Researcher: The target is a bacterial DUF4375 domain-containing protein.

Target sequence: MRLVEIKGLFEMDAGAPSPLIISNDTELVVCFYVDNEVMTDLSERNTGYEIGVVVIKFKGYLYYNFGLPGNETLRGHPYYKLGIKSFGFYELLDSDLINKLKQIEKVHPYYNAAKWDGFRHFILTFHDNMFECVSSEFDVIREEMSVYNKAYSVLSSIATKHL

Starting minibinder: MNPFLDRPAQPLYDDARRELARLERAPSSDRTIDELERLIRIVRYTAVLAEENGNDELAARARRLEERAKAALARHRARRQ

Computed backbone of the complex, before any changes:
Amino acid sequence: MRLVEIKGLFEMDAGAPSPLIISNDTELVVCFYVDNEVMTDLSERNTGYEIGVVVIKFKGYLYYNFGLPGNETLRGHPYYKLGIKSFGFYELLDSDLINKLKQIEKVHPYYNAAKWDGFRHFILTFHDNMFECVSSEFDVIREEMSVYNKAYSVLSSIATKHL
Amino acid sequence: MNPFLDRPAQPLYDDARRELARLERAPSSDRTIDELERLIRIVRYTAVLAEENGNDELAARARRLEERAKAALARHRARRQ
Repeated sequence: MRLVEIKGLFEMDAGAPSPLIISNDTELVVCFYVDNEVMTDLSERNTGYEIGVVVIKFKGYLYYNFGLPGNETLRGHPYYKLGIKSFGFYELLDSDLINKLKQIEKVHPYYNAAKWDGFRHFILTFHDNMFECVSSEFDVIREEMSVYNKAYSVLSSIATKHL
Repeated sequence: MNPFLDRPAQPLYDDARRELARLERAPSSDRTIDELERLIRIVRYTAVLAEENGNDELAARARRLEERAKAALARHRARRQ
């Protein structure tokens, strides 16, 4: 296994990213706060609130989980020795999770290992939780609104597509 | 706005107010300072959510809570000297 950090797309809010996960059978979207230069100035009164939210859409997802560890117990996670850090975005090459999912699928009489070549294991580390998924790719979108109202908009968009 | 999906800012504000009271009484440690810095961000985000939802009174309360949190942070930083 080898952990690769995905850099240059955003800087996660290292204090309060406040992630929200929106999913149905086919859609998987993660929204969280990112650092904005104005929001990082804690010593001055800021009468204009500029916030940043990143929306990551994971395409073709097969699996996700969201939960422990938080940042205080990340050192107990098996990936800690690979260099995983809090408030980051990663891909795990030669993924143990993908291998586990393959073993489940091998009971199918027409199992095709080559179908798995297009799937990737992505990881997001937050303050209190870790998110990980298996999907084919992702898109990143930036917004300037609260994460809760963005998540509502995402859910509404998903519902409209299926009407 | 979908009221079943709208997360009202009031519970976020209530939780932040309670947490600030705890942190005001806490020892002046690196952990307390880190928690206050995080709380200030949460309160700012709560004010924005309240404004987006048209709740100007709650937004004003959240902005006042932010100022109270900044004062607590300054007091803890001074005690660490």

Modeller: Every structure and outcome here is a computed prediction, and nothing has been measured experimentally.

Researcher: What happens with R41K, E52S and E67Y?

Modeller: That candidate is a far poorer predicted binder, with no reliable placement on the target. In the parent sequence, Arg41 forms salt bridges with target Asp13 and Asp35, Glu52 hydrogen-bonds to target Ser146 and Asn149, and Glu67 pairs with target Arg45. Lysine keeps the charge but lacks arginine's broad hydrogen-bonding tip, serine is short, and tyrosine is uncharged. Any of these could matter.

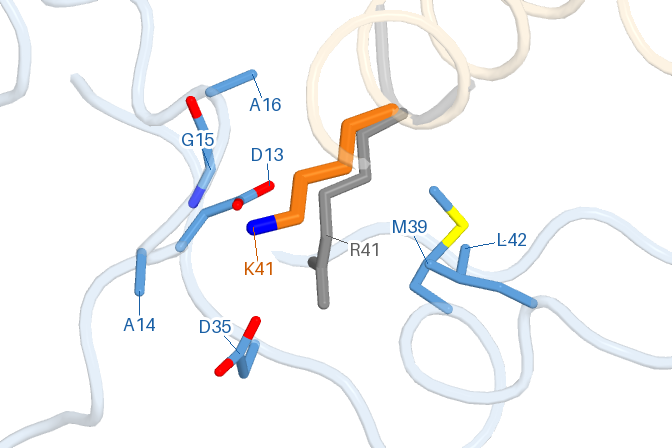
R41K overlaid on the parent pose near target Asp13 and Asp35, with the old side chain gray, the new one orange and target residues blue. Dashes in these pictures mark polar contacts in a single prediction; the discussion ignores those that don't recur across predictions.

Researcher: And D15R with K70I?

Modeller: They are predicted to destabilize the complex severely, leaving its arrangement uncertain. Binder Lys70, in helix 3, donates a hydrogen bond to the backbone of target Glu44, which isoleucine cannot do. Binder Asp15 has no consistent contact, so any effect of reversing its charge may be indirect.

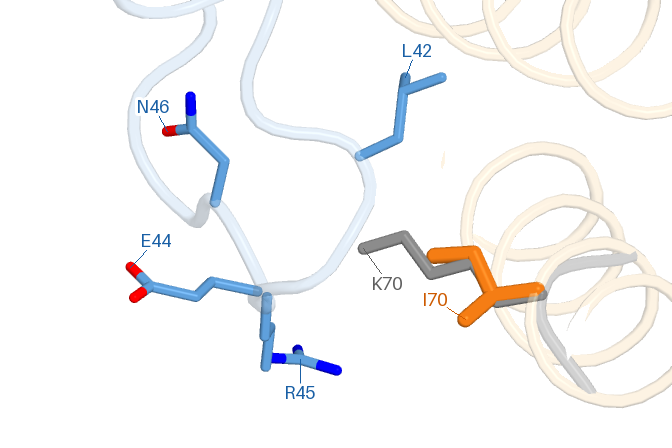
K70I overlaid on the parent pose beside target Leu42, Glu44 and Arg45.

Researcher: How do R44M, L49G and K70L fare?

Modeller: The result is a much poorer predicted binder that cannot be placed with confidence. Binder Arg44 hydrogen-bonds to the backbone of target Met39 and Asp41, Leu49 rests against target Ser146 and Tyr148, and Lys70 reaches the target backbone. The replacements remove those hydrogen-bond donors and the leucine's bulk, and glycine may also loosen helix 2.

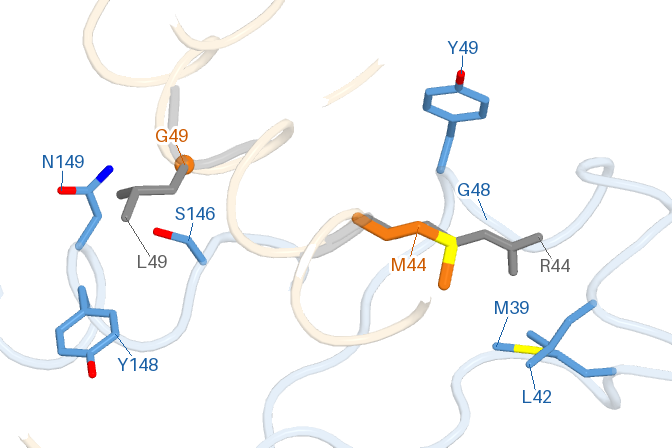
R44M and L49G with target Met39, Leu42, Ser146 and Tyr148.

Researcher: What about N53D and R80L?

Modeller: This pair is predicted to destabilize the complex greatly, and no dependable pose emerges. Binder Asn53 hydrogen-bonds to target Asn149, while Arg80 sits off the interface. Aspartate can still accept a hydrogen bond, so the contacts hardly explain so large a drop.

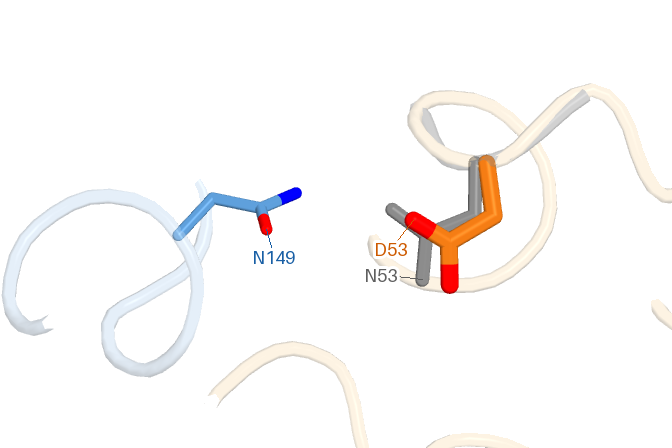
N53D overlaid on the parent pose next to target Asn149.

Researcher: Suppose the substitutions are E52K and E66F.

Modeller: That gives a far poorer predicted binder with an unresolved position. Binder Glu52 lies against target Met145 and Ser146, bonding to Asn149 and to both the backbone and side chain of Ser146. Lysine cannot accept hydrogen bonds, which makes it the likelier cause, although replacing the non-contacting Glu66 could contribute.

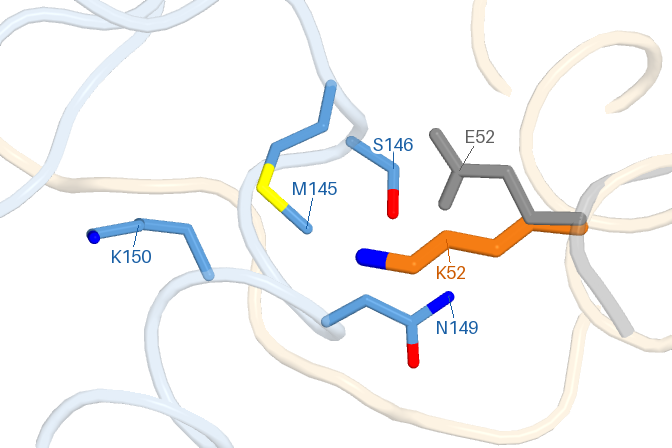
E52K overlaid on the parent pose among target Met145, Ser146, Asn149 and Lys150.

Researcher: What do R38D and R44M do?

Modeller: They are predicted to destabilize the complex sharply, with no trustworthy pose. Binder Arg38 touches target Gly15 and hydrogen-bonds to target His127. Aspartate is shorter and would bring negative charge toward target Asp128. Methionine again removes Arg44's backbone bonds, but neither substitution is isolated.

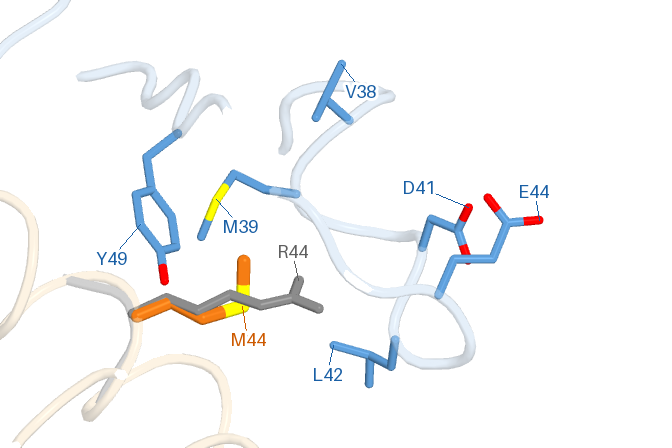
R44M overlaid on the parent pose near target Met39, Asp41, Leu42 and Tyr49.

Researcher: And P8V with R44H?

Modeller: This candidate is a better predicted binder and becomes the parent sequence. Val8, in helix 1, packs against target Tyr148, where proline had no lasting contact. His44 trades arginine's contacts for a hydrogen bond to the backbone of target Glu50, something methionine could not donate. Binder Glu52 gains packing with target Asn149, while the binder loses its Glu37 contact with Leu42, its Tyr45 contact with Met39 and its Glu67 salt bridge with Arg45. Either substitution, or both, could account for the gain.

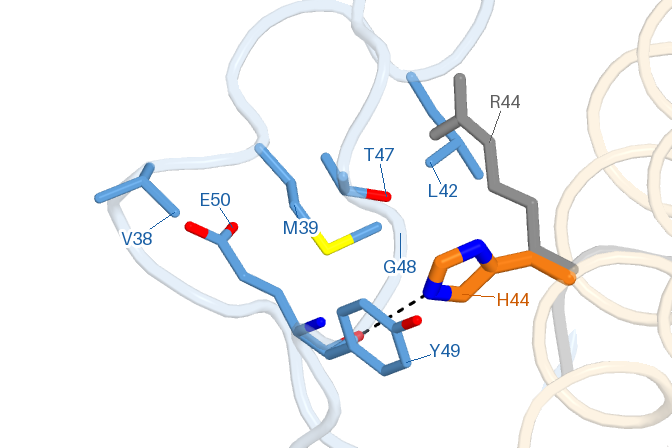
R44H beside target Met39, Gly48, Tyr49 and Glu50.

Researcher: What follows from R7A and E66R?

Modeller: They are predicted to stabilize the complex, and both carry forward. Binder Glu66 had no regular partner, but arginine reaches target Asn46, packing against it and forming a hydrogen bond. A long donor seems to suit this polar loop. Position 7 stays off the interface, though alanine might help helix 1.

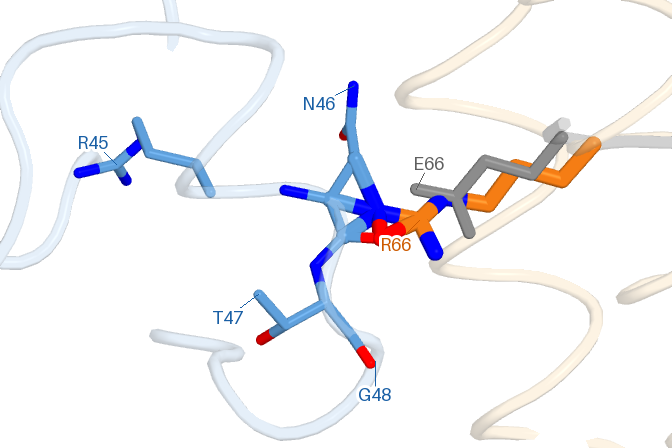
E66R facing target Arg45, Asn46, Thr47 and Gly48.

Researcher: How about P11G, L49Q and R80L?

Modeller: Together they make a better predicted binder, the new parent sequence. Gln49 keeps the leucine's contact with target Ser146 but gives up Tyr148, and binder Glu52 stops packing against target Asn149. Positions 11 and 80 make no consistent contact before or after. The contacts don't explain the improvement, although removing a proline might relax helix 1.

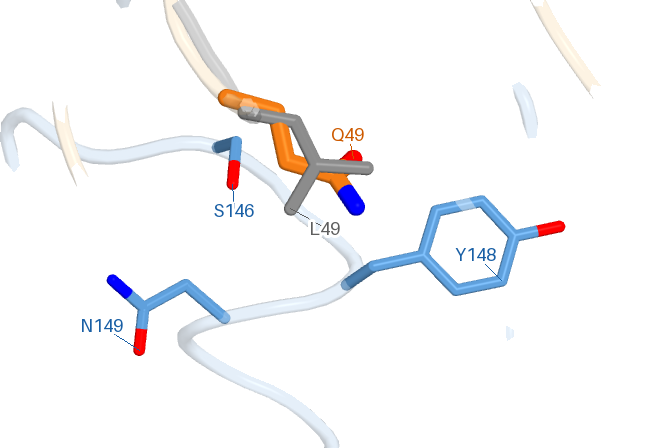
L49Q near target Ser146, Tyr148 and Asn149.

Researcher: What is the effect of R41E and E52Q?

Modeller: The pair is predicted to destabilize the complex drastically, and the pose becomes uncertain. Binder Arg41 now lies against target Gly15 and Leu42 and pairs with Asp13, which would probably repel glutamate. Glutamine keeps Glu52's length but swaps an accepting oxygen for a donor, perhaps upsetting its bonds to target Ser146 and Asn149.

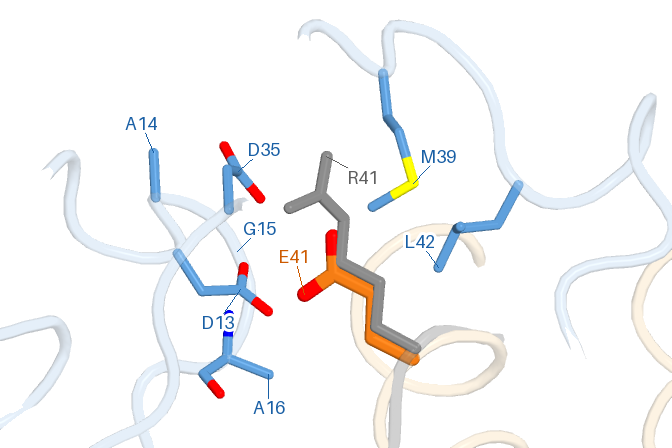
R41E overlaid on the parent pose near target Asp13, Gly15, Asp35 and Leu42.

Researcher: And V8I, Y45H and R66L?

Modeller: That is a comparable predicted binder, so the parent sequence stays. Ile8 meets target Tyr148 as valine does. His45 retains the tyrosine's hydrogen bond to target Asp13 and its contact with Tyr33, but no longer packs against Asp13 or Ile51. Leu66 drops the arginine's hydrogen bond, which in this parent goes to the backbone of target Arg45. Binder Arg41 also loses target Gly15, and His44 its bond to target Glu50. These contacts seem individually dispensable, unless gains and losses cancel.

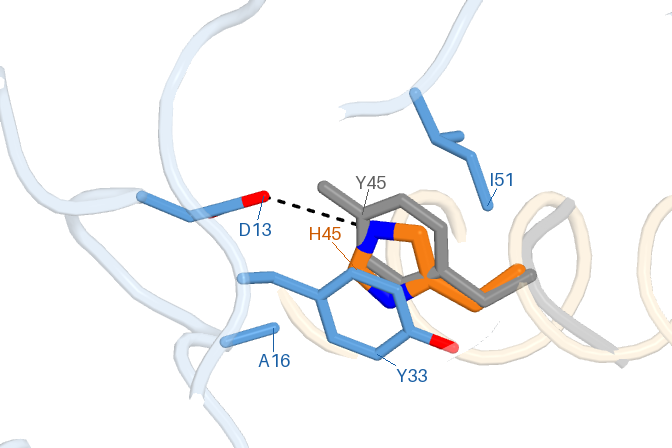
Y45H among target Asp13, Ala16, Tyr33 and Ile51.

Researcher: What if N53D and K70I are combined?

Modeller: They are predicted to leave the complex about as stable, and neither is kept. Binder Asn53 no longer has a steady partner in this parent, whereas Asp53 hydrogen-bonds to target Asn149. Ile70 loses the lysine's packing and backbone bond at target Ser43, and binder His44 loses its bond to target Glu50. Both substitutions appeared in much poorer predicted binders earlier, so their effects seem to depend on the surrounding sequence.

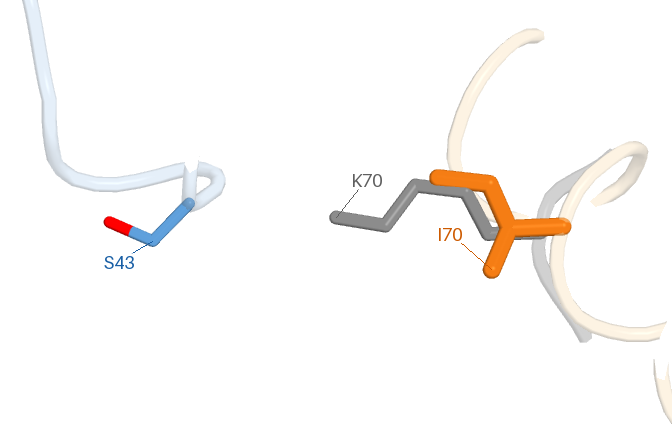
K70I next to target Ser43.

Researcher: Where do R38I, R41H and E52I lead?

Modeller: They yield a far poorer predicted binder with no settled pose. In the parent sequence, Arg38 bonds to the backbone of target Gly15 and pairs with Asp128, Arg41 pairs with target Asp13, and Glu52 bonds to target Ser146 and Asn149. Isoleucine offers no polar group, and histidine is short and mostly neutral, so helix 2 plausibly loses several anchors together.

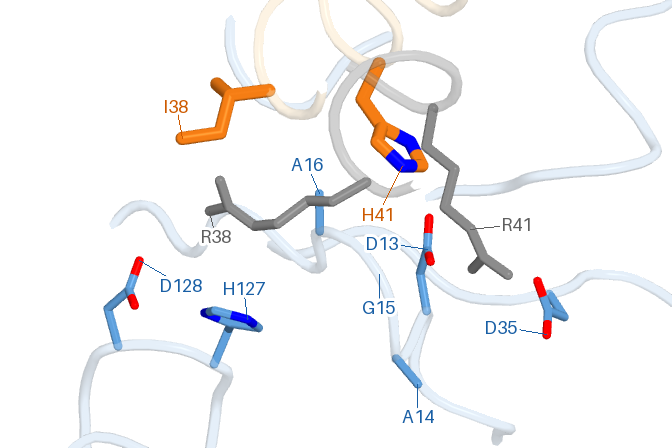
R41H and R38I near target Asp13, Gly15, His127 and Asp128.

Researcher: What about D14E with N53D?

Modeller: Predicted stability is essentially unchanged, and the parent sequence remains. Binder position 14 stays clear of the target with either acid. Asp53 again bonds to target Asn149 with no evident benefit, perhaps because the bond barely repays displacing water from a carboxylate.

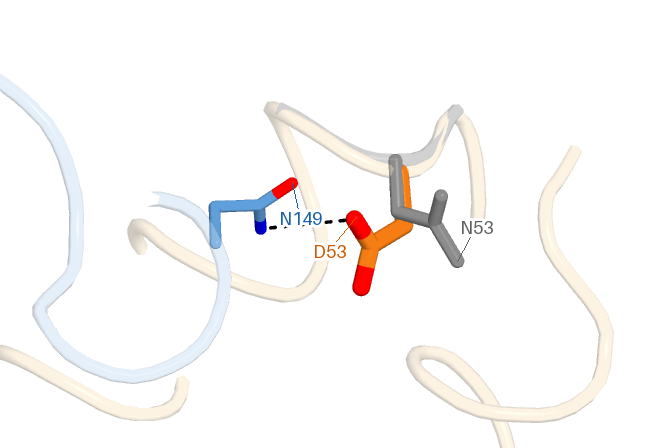
N53D beside target Asn149.

Researcher: How do R41D and L73F turn out?

Modeller: They are predicted to destabilize the complex, though the binder can still be placed. Asp41 replaces the salt bridge to target Asp13 with a like-charge encounter, perhaps partly offset by a new pairing with target Arg45. Phe73 loses the leucine's faint contact with target Ser43, and binder His44 trades its Glu50 bond for packing against target Ile51. The charge reversal is the likelier cause. The drop is milder than when position 41 changed alongside Glu52, hinting that Glu52 matters in its own right.

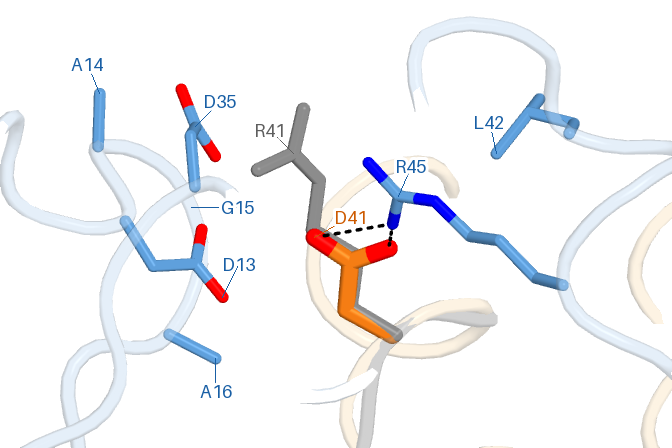
R41D near target Asp13, Asp35, Leu42 and Arg45.

Researcher: And L12V, V48G and L73I?

Modeller: This candidate is a much poorer predicted binder. Binder Leu12 packs against target Tyr148 and Val48 against target Ile51, but their smaller replacements only graze those partners. Ile73 loses the light touch on target Ser43, Ile42 leaves target Ala16, and His44 loses its bond to target Glu50. Lost hydrophobic packing is a plausible reason, possibly compounded by glycine within helix 2.

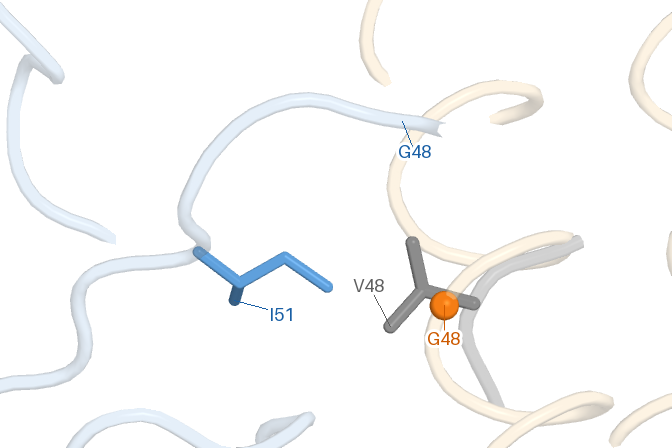
V48G opposite target Gly48 and Ile51.

Researcher: Which design comes out best overall?

Modeller: The one carrying R7A, P8V, P11G, R44H, L49Q, E66R and R80L. It is a far better predicted binder than the start, with a confidently modelled interface.

Final sequence: MNPFLDAVAQGLYDDARRELARLERAPSSDRTIDELERLIRIVHYTAVQAEENGNDELAARARRLRERAKAALARHRARLQ

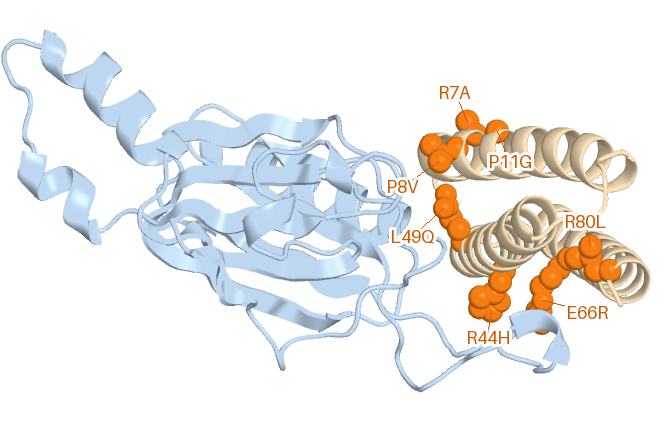
The final complex, with the target pale blue, the binder pale orange and side chains that differ from the start as orange spheres.

Researcher: So what does this target want from a binder?

Modeller: The predictions favor polar anchors along helix 2 with hydrophobic packing beside them, though every substitution came in company. Arginines at binder positions 38 and 41 suit target Asp128 and Asp13. Glutamate at 52 suits target Ser146 and Asn149, and every candidate replacing it is a far poorer predicted binder. Between them, position 45 appears to want a ring that can hydrogen-bond to target Asp13, and 48 a hydrophobic side chain against target Ile51. Histidine at 44 and glutamine at 49 fit well.

On helix 1, the predictions favor nonpolar side chains at 5, 8 and 12 against target Tyr148, with Phe4 and Leu5 also meeting target Tyr152. Helix 3 seems more forgiving: Arg66 and Lys70 bond to the target's backbone, but candidates lacking either can be comparable predicted binders. The changes to avoid, on these predictions, are acids at 38 or 41, replacing Glu52, methionine at 44, shrinking the packing residues at 12 and 48, and glycine in helix 2.